# Mutating a helical minibinder against an ArpU family regulator

The target is an ArpU family phage packaging/lysis transcriptional regulator from Ligilactobacillus, possibly a single domain of it. Its site is mostly helical and mixes nonpolar side chains with polar and charged ones.

Target sequence: MNDKEKEIIKQVKRFFYKDYPKYKQLSVFADLSSVNFDGVKSSSNINHQEQRMVKAIEAKNIVEMVNTIIDNICDSRYKTILKKCYLQNVPKWQVENELMYSHSTFYKLQNEALLLFAELFNKIIEVTI

Starting binder, 63 residues: MSSIEELLEENKKIRKEVKEEVKRIFKKNGIDDKEFFEAVMRALSIAILLILLKEYFEKQKKQ

The two are predicted to dock like this:
């Protein structure tokens, strides 16, 4: 695995560890705010509320995009590892046991899954955002 | 994956059209907040991309 691939894996792990939980938290606000939007009107406080709402909608769509990419991965081993380890936060040792993988096989498949996810996610998101 | 490149080009075209409409709406409602405009545009661009991506994967399933 070359240095570029190692850096990509580091960036994807950082996204799942730091960014994705924040997007998931914010996305809940988008669901709640759909009920109250009509009552909010023109003041400086309303402008802050509108900005929070737009950011929540963005977060909801990012979460859905991550889910869409992972759901459309053909290899079930990569899909399962990504869902359990990074979306559901199942401990890696438990996933290894459930899938009956050795530690070395799991590590190899995990890195391959992260690179595959990054190929789709970084190419699409980096150009748009 | 030449289809992905086409998806990104279509996203860019749609985003350009949506940007003009958002400008019109902001002007009509007296909204002159550059940071808010950019946040709205980013949220819409991601939404458009999500729609196009879902269509792309649906086409892959039919092939």
């Amino acid at each position: 695995m070359n240095d570029k691939e190692k850096e990509i894996i580091k960036q994807v792990k950082r996204f799942f560890y730091k960014d994705y939980p924040k997007y998931k938290q914010l996305s809940v606000f988008a669901d709640l705010s759909s009920v109250n939007f009509d009552g909010v009107k023109s003041s400086s406080n309303i402008n802050h509320q509108e900005q929070r709402m737009v950011k929540a909608i963005e977060a909801k769509n990012i979460v859905e995009m991550v889910n869409t990419i992972i759901d459309n991965i053909c290899d079930s081993r990569y899909k399962t590892i990504l869902k359990k380890c990074y979306l559901q936060n199942v401990p890696k040792w438990q996933v290894e046991n459930e899938l009956m993988y050795s530690h070395s096989t799991f590590y190899k498949l995990q890195n391959e899954a992260l690179l595959l996810f990054a190929e789709l996610f970084n190419k699409i998101i980096e150009v748009t955002i | 994956m030449s289809s992905i490149e086409e998806l990104l080009e279509e996203n860019k075209k749609i985003r350009k059209e949506v940007k003009e409409e958002v400008k019109r709406i902001f002007k009509k409602n007296g909204i002159d907040d550059k940071e808010f405009f950019e946040a709205v545009m980013r949220a819409l661009s991601i939404a458009i991309l999500l729609i196009l991506l879902k269509e792309y994967f649906e086409k892959q399933k039919k092939q």

The binder's second helix supplies most of the starting interface, running from target Val54 past Met65 to Asn72, with salt bridges to Glu58 and Glu64. Its first helix meets target Lys123 and Val127. All structures and outcomes here come from computation, not from experiment.

## Candidate 1: I4R, E5N, A43T

What I4R, E5N and A43T do to predicted binding, relative to the starting design, is reduce it. Originally, binder Ile4 rests against target Lys123, Glu5 pairs with that lysine's charge, and binder Ala43 lies against target Glu58. The mutant has no reliable placement, so losing the salt bridge is only one possible cause.

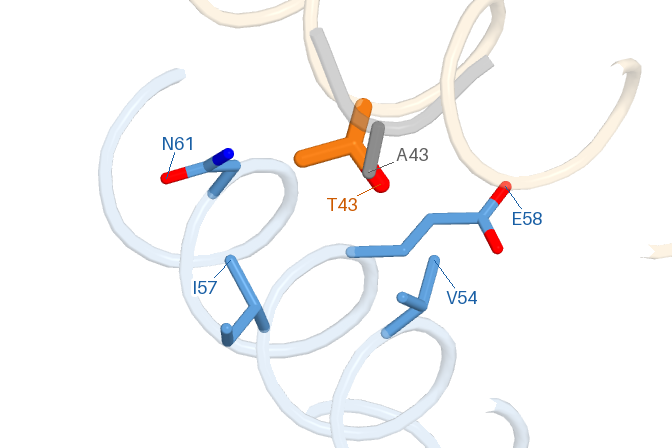
A43T near target Val54, Glu58 and Asn61, with the old side chain gray, the new one orange and target residues blue. Dashes in these pictures mark polar contacts in a single prediction; the text counts only contacts that most of the models share.

## Candidate 2: V40F, L50E, K54R

For V40F, L50E and K54R, the computed effect is unfavorable for binding. Binder Val40 normally touches target Val54, while binder Leu50 and Lys54 both meet target Glu64. The new arrangement is uncertain. A glutamate beside Glu64 could be repelled, but its effect is not isolated.

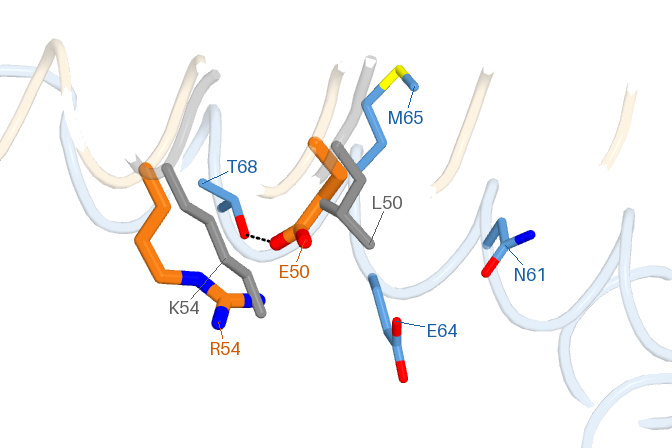
L50E and K54R beside target Asn61, Glu64, Met65 and Thr68.

## Candidate 3: D33E, A43R, K61Y

D33E, A43R and K61Y get a predicted call of far worse. They replace binder Asp33, hydrogen-bonded to target Asn47, along with the small Ala43 and peripheral Lys61. No trustworthy complex emerges. Arginine may be too bulky where alanine meets target Glu58, despite the complementary charge.

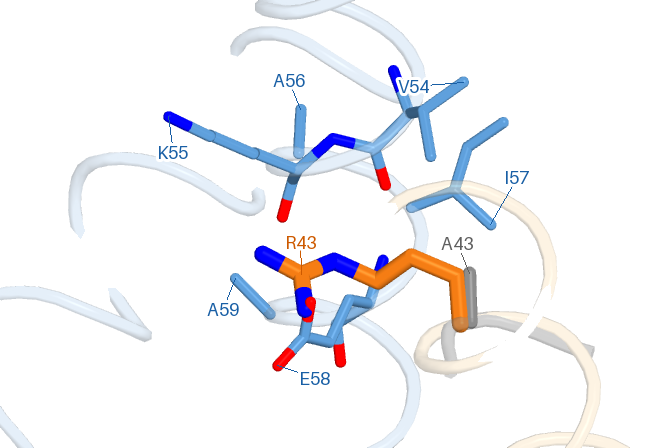
A43R laid onto the earlier design's pose, near target Val54, Ile57 and Glu58.

## Candidate 4: L49A

L49A in the binder is expected to raise affinity for the target greatly. Leucine presses against target Met65, Ile124 and Thr128, whereas alanine only grazes them. Meanwhile, binder Leu8 gains target Ile124 and binder Leu53 gains target Ile69. The smaller side chain probably lets its neighbors settle closer. L49A is carried forward.

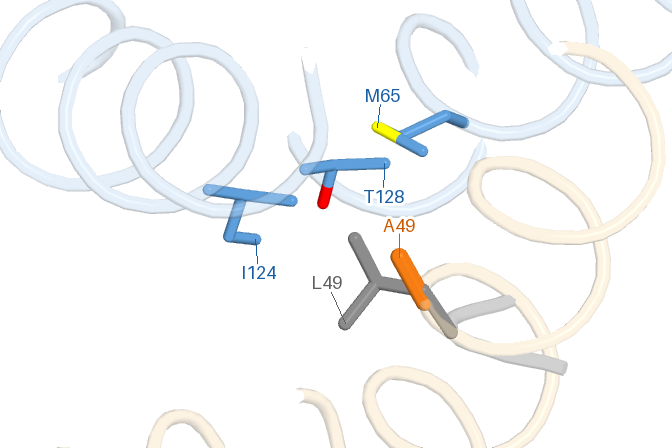
L49A facing target Met65, Ile124 and Thr128.

## Candidate 5: E35R, F57L, K61H

With E35R, F57L and K61H, modelled recognition of the target is far poorer than in the best design so far. Binder Glu35 and Lys61 hardly reach the target, but Phe57 covers target Thr68, Ile69, Asn72 and Leu120. Losing that ring is the likeliest cause, although the mutant cannot be placed with confidence.

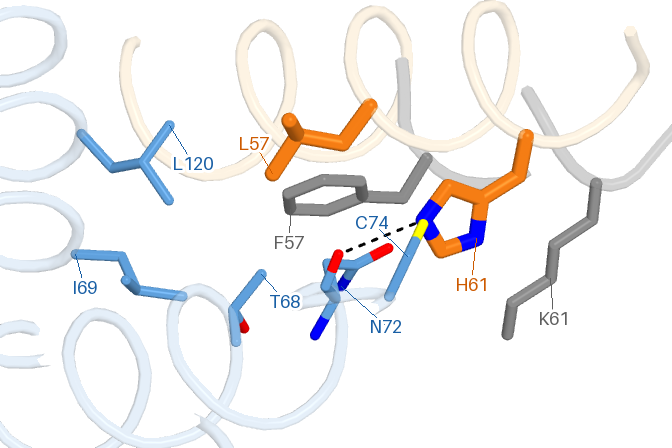
F57L and K61H near target Thr68, Ile69, Asn72 and Leu120.

## Candidate 6: A39L

Against the best design so far, A39L likely wins on predicted binding. Alanine just brushes target Val54, while leucine reaches Gln51, Val54 and Lys55, plausibly covering the valine and the carbon stems of its polar neighbors. Binder Arg15 also gains a hydrogen bond to the backbone of target Thr128. A39L is kept alongside L49A.

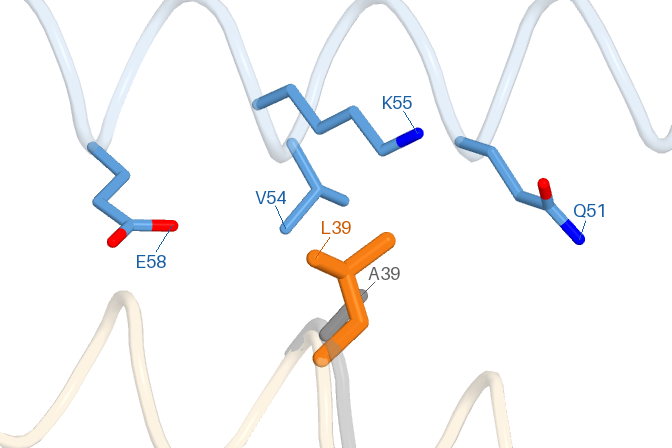
A39L among target Gln51, Val54, Lys55 and Glu58.

## Candidate 7: L50V

What L50V does to computed binding is reduce it. The shorter valine keeps target Glu64 and Met65 but no longer reaches Asn61. Binder Ile46 also loses target Thr128, and a new contact between binder Ile31 and the target's own Ile46 apparently does not compensate. Leucine's reach seems useful here.

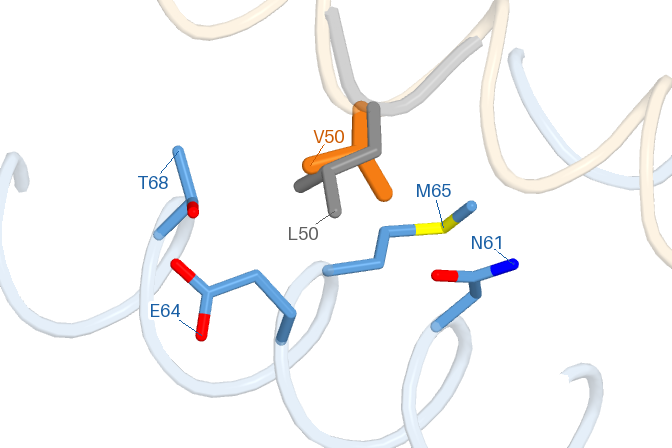
L50V beside target Asn61, Glu64 and Met65.

## Candidate 8: R15E

The predicted effect of R15E is unfavorable for binding. Binder Arg15 hydrogen-bonds to the backbone of target Val127 and Thr128. Glutamate cannot donate such bonds and finds no lasting partner, which may explain the decline. The bond from binder Asn11 to target Thr128 disappears too.

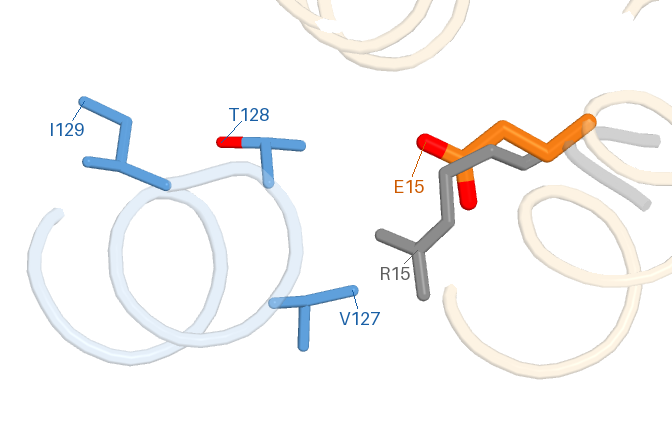
R15E near target Val127, Thr128 and Ile129.

## Candidate 9: F36Y

For F36Y, the computed call is no real difference. Phenylalanine touches target Gln51 and Val54, while tyrosine keeps only Gln51. The added hydroxyl appears tolerated without offering anything by itself, and the binder retains Phe36.

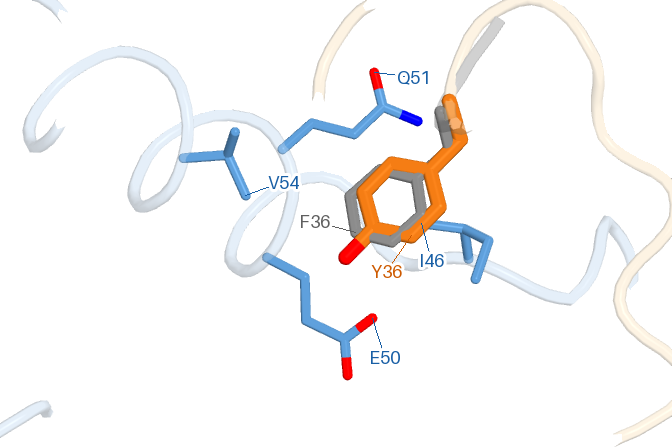
F36Y near target Ile46, Gln51 and Val54.

## Candidate 10: I46S, A47S, L50N

I46S, A47S and L50N together are expected to lower affinity sharply. All three new side chains hydrogen-bond to target Asn61, and binder Asn50 also bonds to target Glu64 and the Met65 backbone. However, the mutated positions stop packing against target Ile62, Met65 and Thr128. Polar groups must shed water to pair up, so the new bonds probably cannot repay the lost nonpolar burial.

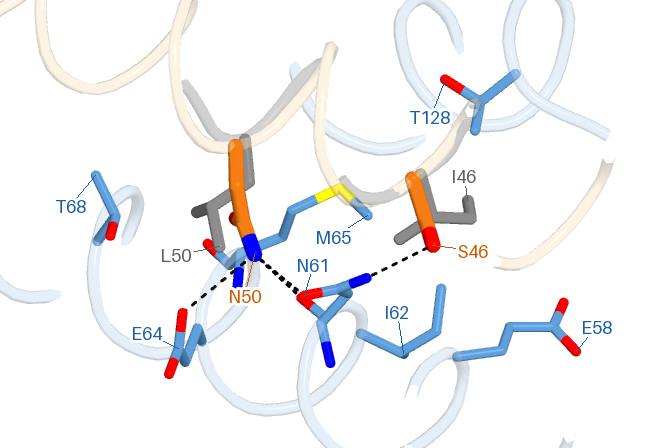
I46S and L50N facing target Asn61, Ile62, Glu64 and Met65.

## Candidate 11: L8R, L39I, F57Y

With L8R, L39I and F57Y, predicted recognition is much poorer than in the best design so far. Binder Arg8 keeps target Lys123 but loses Ile124 and Val127, and binder Tyr57 loses target Leu120. Binder Ile39 retains leucine's partners. Suspicion therefore falls on positions 8 and 57, though neither is tested alone.

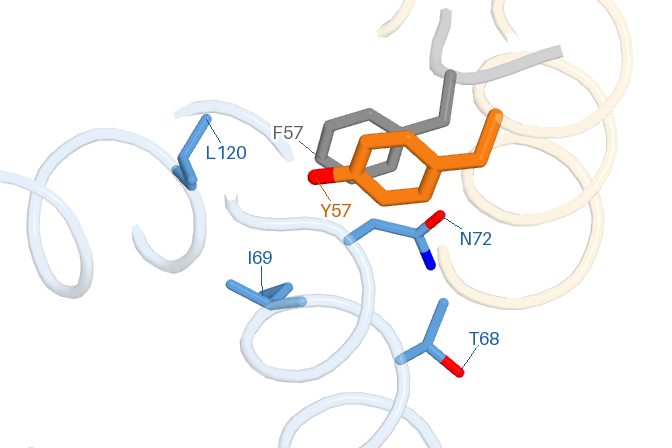
F57Y beside target Thr68, Ile69, Asn72 and Leu120.

## Candidate 12: N11H

Against the best design so far, N11H likely ties on modelled binding. Histidine trades asparagine's hydrogen bond to target Thr128 for packing against Val127. Binder Arg15 loses its bonds to the target backbone, while binder Ser45 gains one at Thr128. The exchanges seem to cancel, and Asn11 stays in the binder.

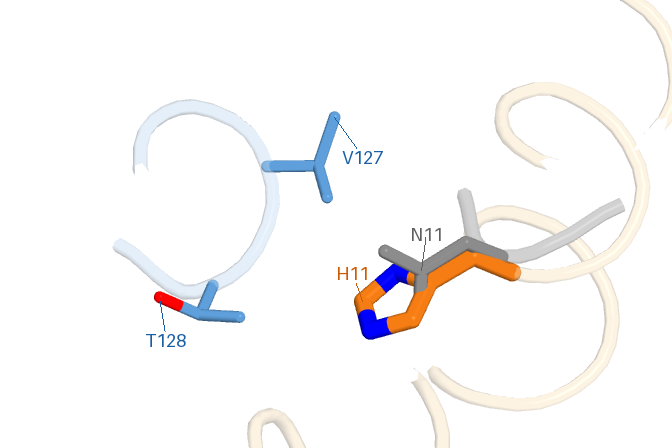
N11H next to target Val127 and Thr128.

## Candidate 13: A49G

What A49G does to predicted binding is weaken it. Glycine gives up alanine's faint contact with target Thr128. Binder Leu53 loses target Ile124 and binder Asn11 loses its hydrogen bond, although Asn11 and Arg15 now lean on target Val127. Alanine may be the useful compromise, less bulky than leucine and more helix-stabilizing than glycine.

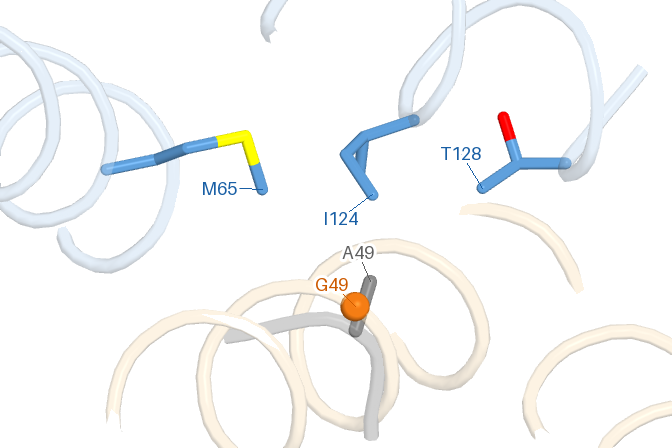
A49G facing target Met65, Ile124 and Thr128.

## Candidate 14: S45T, L53K, K54G

For S45T, L53K and K54G, the computed effect is strongly unfavorable for binding. Binder Ser45 scarcely meets the target, but Leu53 nestles among target Thr68, Ile69, Leu120 and Ile124, and binder Lys54 pairs with target Glu64. A buried charge and a lost salt bridge could both hurt, though there is no dependable pose to confirm either.

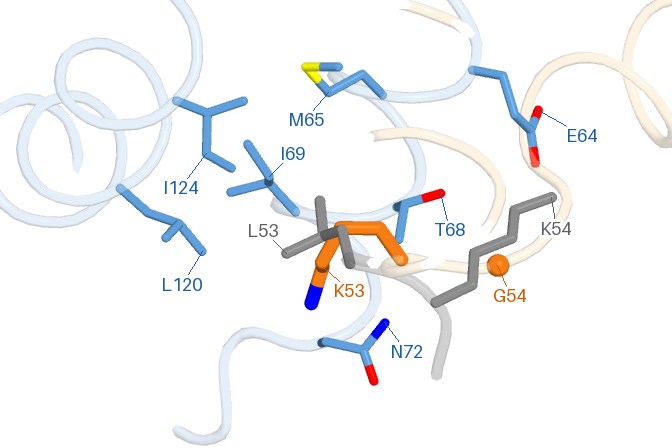
L53K and K54G laid onto the earlier design's pose, near target Glu64, Ile69, Leu120 and Ile124.

## Candidate 15: K61L

K61L gets a predicted call of worse. Binder Lys61 only skims target Asn72, and leucine makes no consistent contact. So small a change in contacts does not explain the result.

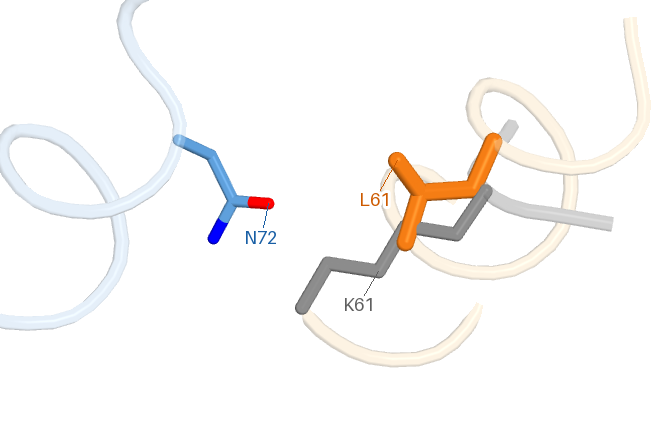
K61L near target Asn72.

## Candidate 16: L53Q

L53Q in the binder is expected to lower affinity substantially. Glutamine keeps target Thr68 and Ile124 and adds Met65, but lets go of Ile69 and Leu120. Binder Ile4 also loses target Leu120. This single mutation suggests that a polar amide suits this largely hydrophobic patch poorly.

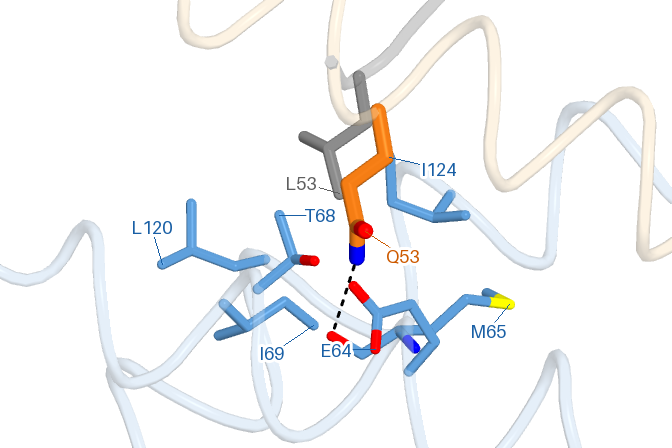
L53Q among target Met65, Thr68, Ile69, Leu120 and Ile124.

## Candidate 17: L39W

In the L39W variant, computed recognition is poorer than in the best design so far. Tryptophan retains target Lys55 but loses Gln51 and Val54. Taken with alanine's short reach, this points to a preference for intermediate size, since the broad indole apparently cannot sit where leucine does.

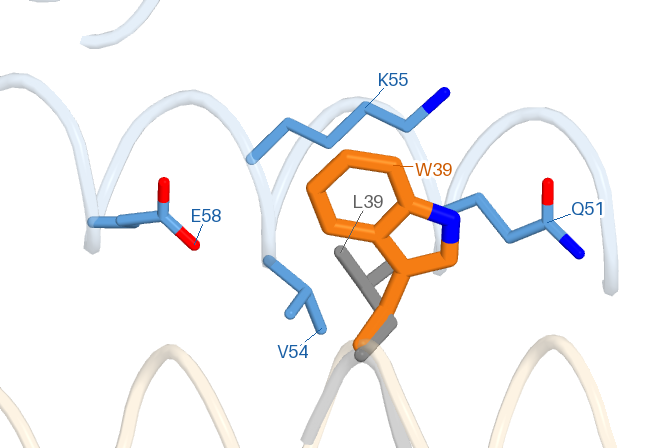
L39W beside target Gln51, Val54 and Lys55.

## Candidate 18: A47N

Against the best design so far, A47N likely loses on predicted binding. Asparagine packs against target Asn61, which alanine hardly reaches, so the contacts alone do not account for the loss. Partly burying an amide without a new hydrogen bond may be the cost.

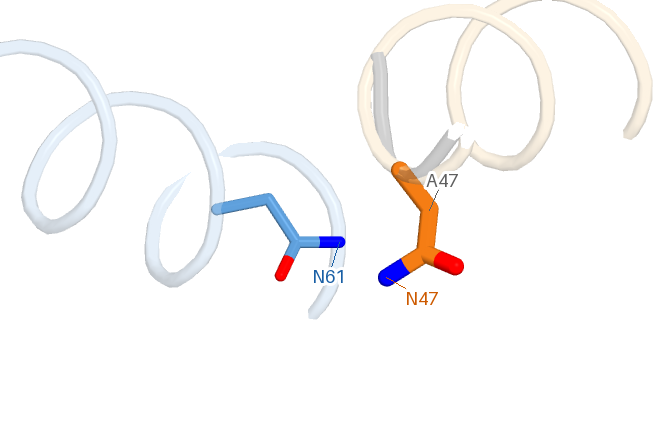
A47N next to target Asn61.

## Candidate 19: N11H, F36Y, I46V

What N11H, F36Y and I46V do to modelled binding, relative to the best design so far, is improve it. Binder Val46 keeps target Asn61, Ile62 and Thr128 and adds Glu58. Binder Tyr36 holds target Gln51 and Val54 and reaches the target's Ile46, while binder His11 again swaps target Thr128 for Val127. Binder Leu7 gains target Ile124 as binder Leu53 loses it, and binder Arg15 gives up its backbone bonds.

N11H and F36Y are each about neutral alone, but I46V is never isolated, so the gain may come from valine or from the combination. All three are kept.

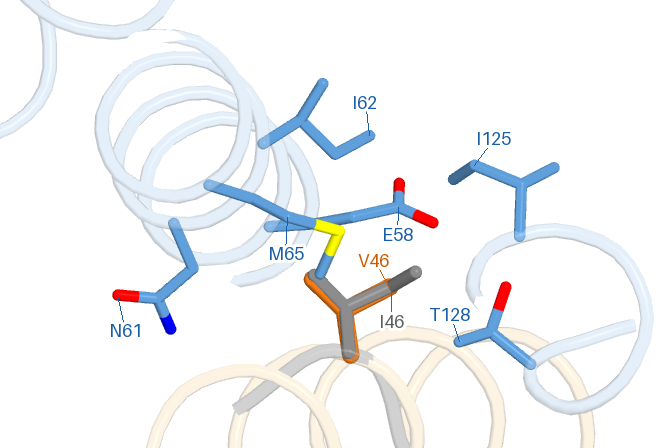
I46V among target Glu58, Asn61, Ile62 and Thr128.

## The resulting design

The best design overall is candidate 19, which carries N11H, F36Y, A39L, I46V and L49A. It is predicted to bind far better than the start, and its interface is modelled with confidence.

Final sequence: MSSIEELLEEHKKIRKEVKEEVKRIFKKNGIDDKEYFELVMRALSVAIALILLKEYFEKQKKQ

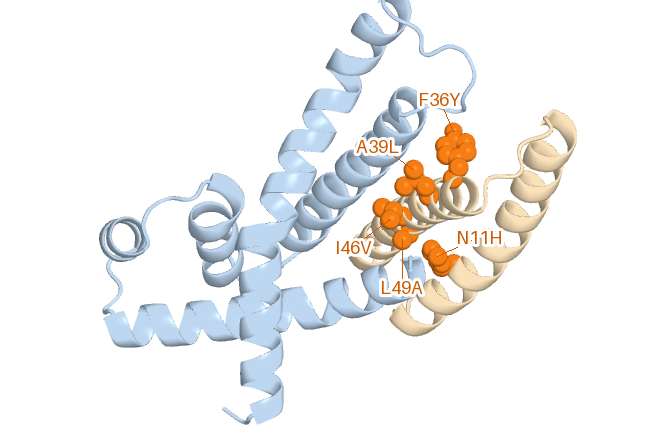
The whole final complex, with the target pale blue, the binder pale orange and side chains that differ from the start as orange spheres.

## What this target wants from a binder

The predictions favor a nonpolar stripe along the binder's second helix. Leu53 and Phe57 cover the target patch around Thr68, Ile69 and Leu120, with the most direct evidence for leucine at 53. Binder Leu50 and a branched hydrophobic residue at 46 span target Asn61, Ile62 and Met65. Size matters as well: alanine is preferred to leucine or glycine at binder position 49, and leucine to alanine or tryptophan at 39. Position 36 accepts phenylalanine or tyrosine.

Beside this stripe, the favored models keep salt bridges from binder Arg42 to target Glu58 and from binder Lys54 to target Glu64, though neither is tested alone. On the first helix, Ile4, Leu7, Leu8 and His11 cover target Leu120, Ile124 and Val127.

The predictions disfavor polar or charged replacements within the stripe, even when they add hydrogen bonds. They also disfavor glutamate at binder position 15, asparagine at 47 and leucine at 61. Enlarging binder Ala43 looks risky too, although that evidence comes only from combined mutations.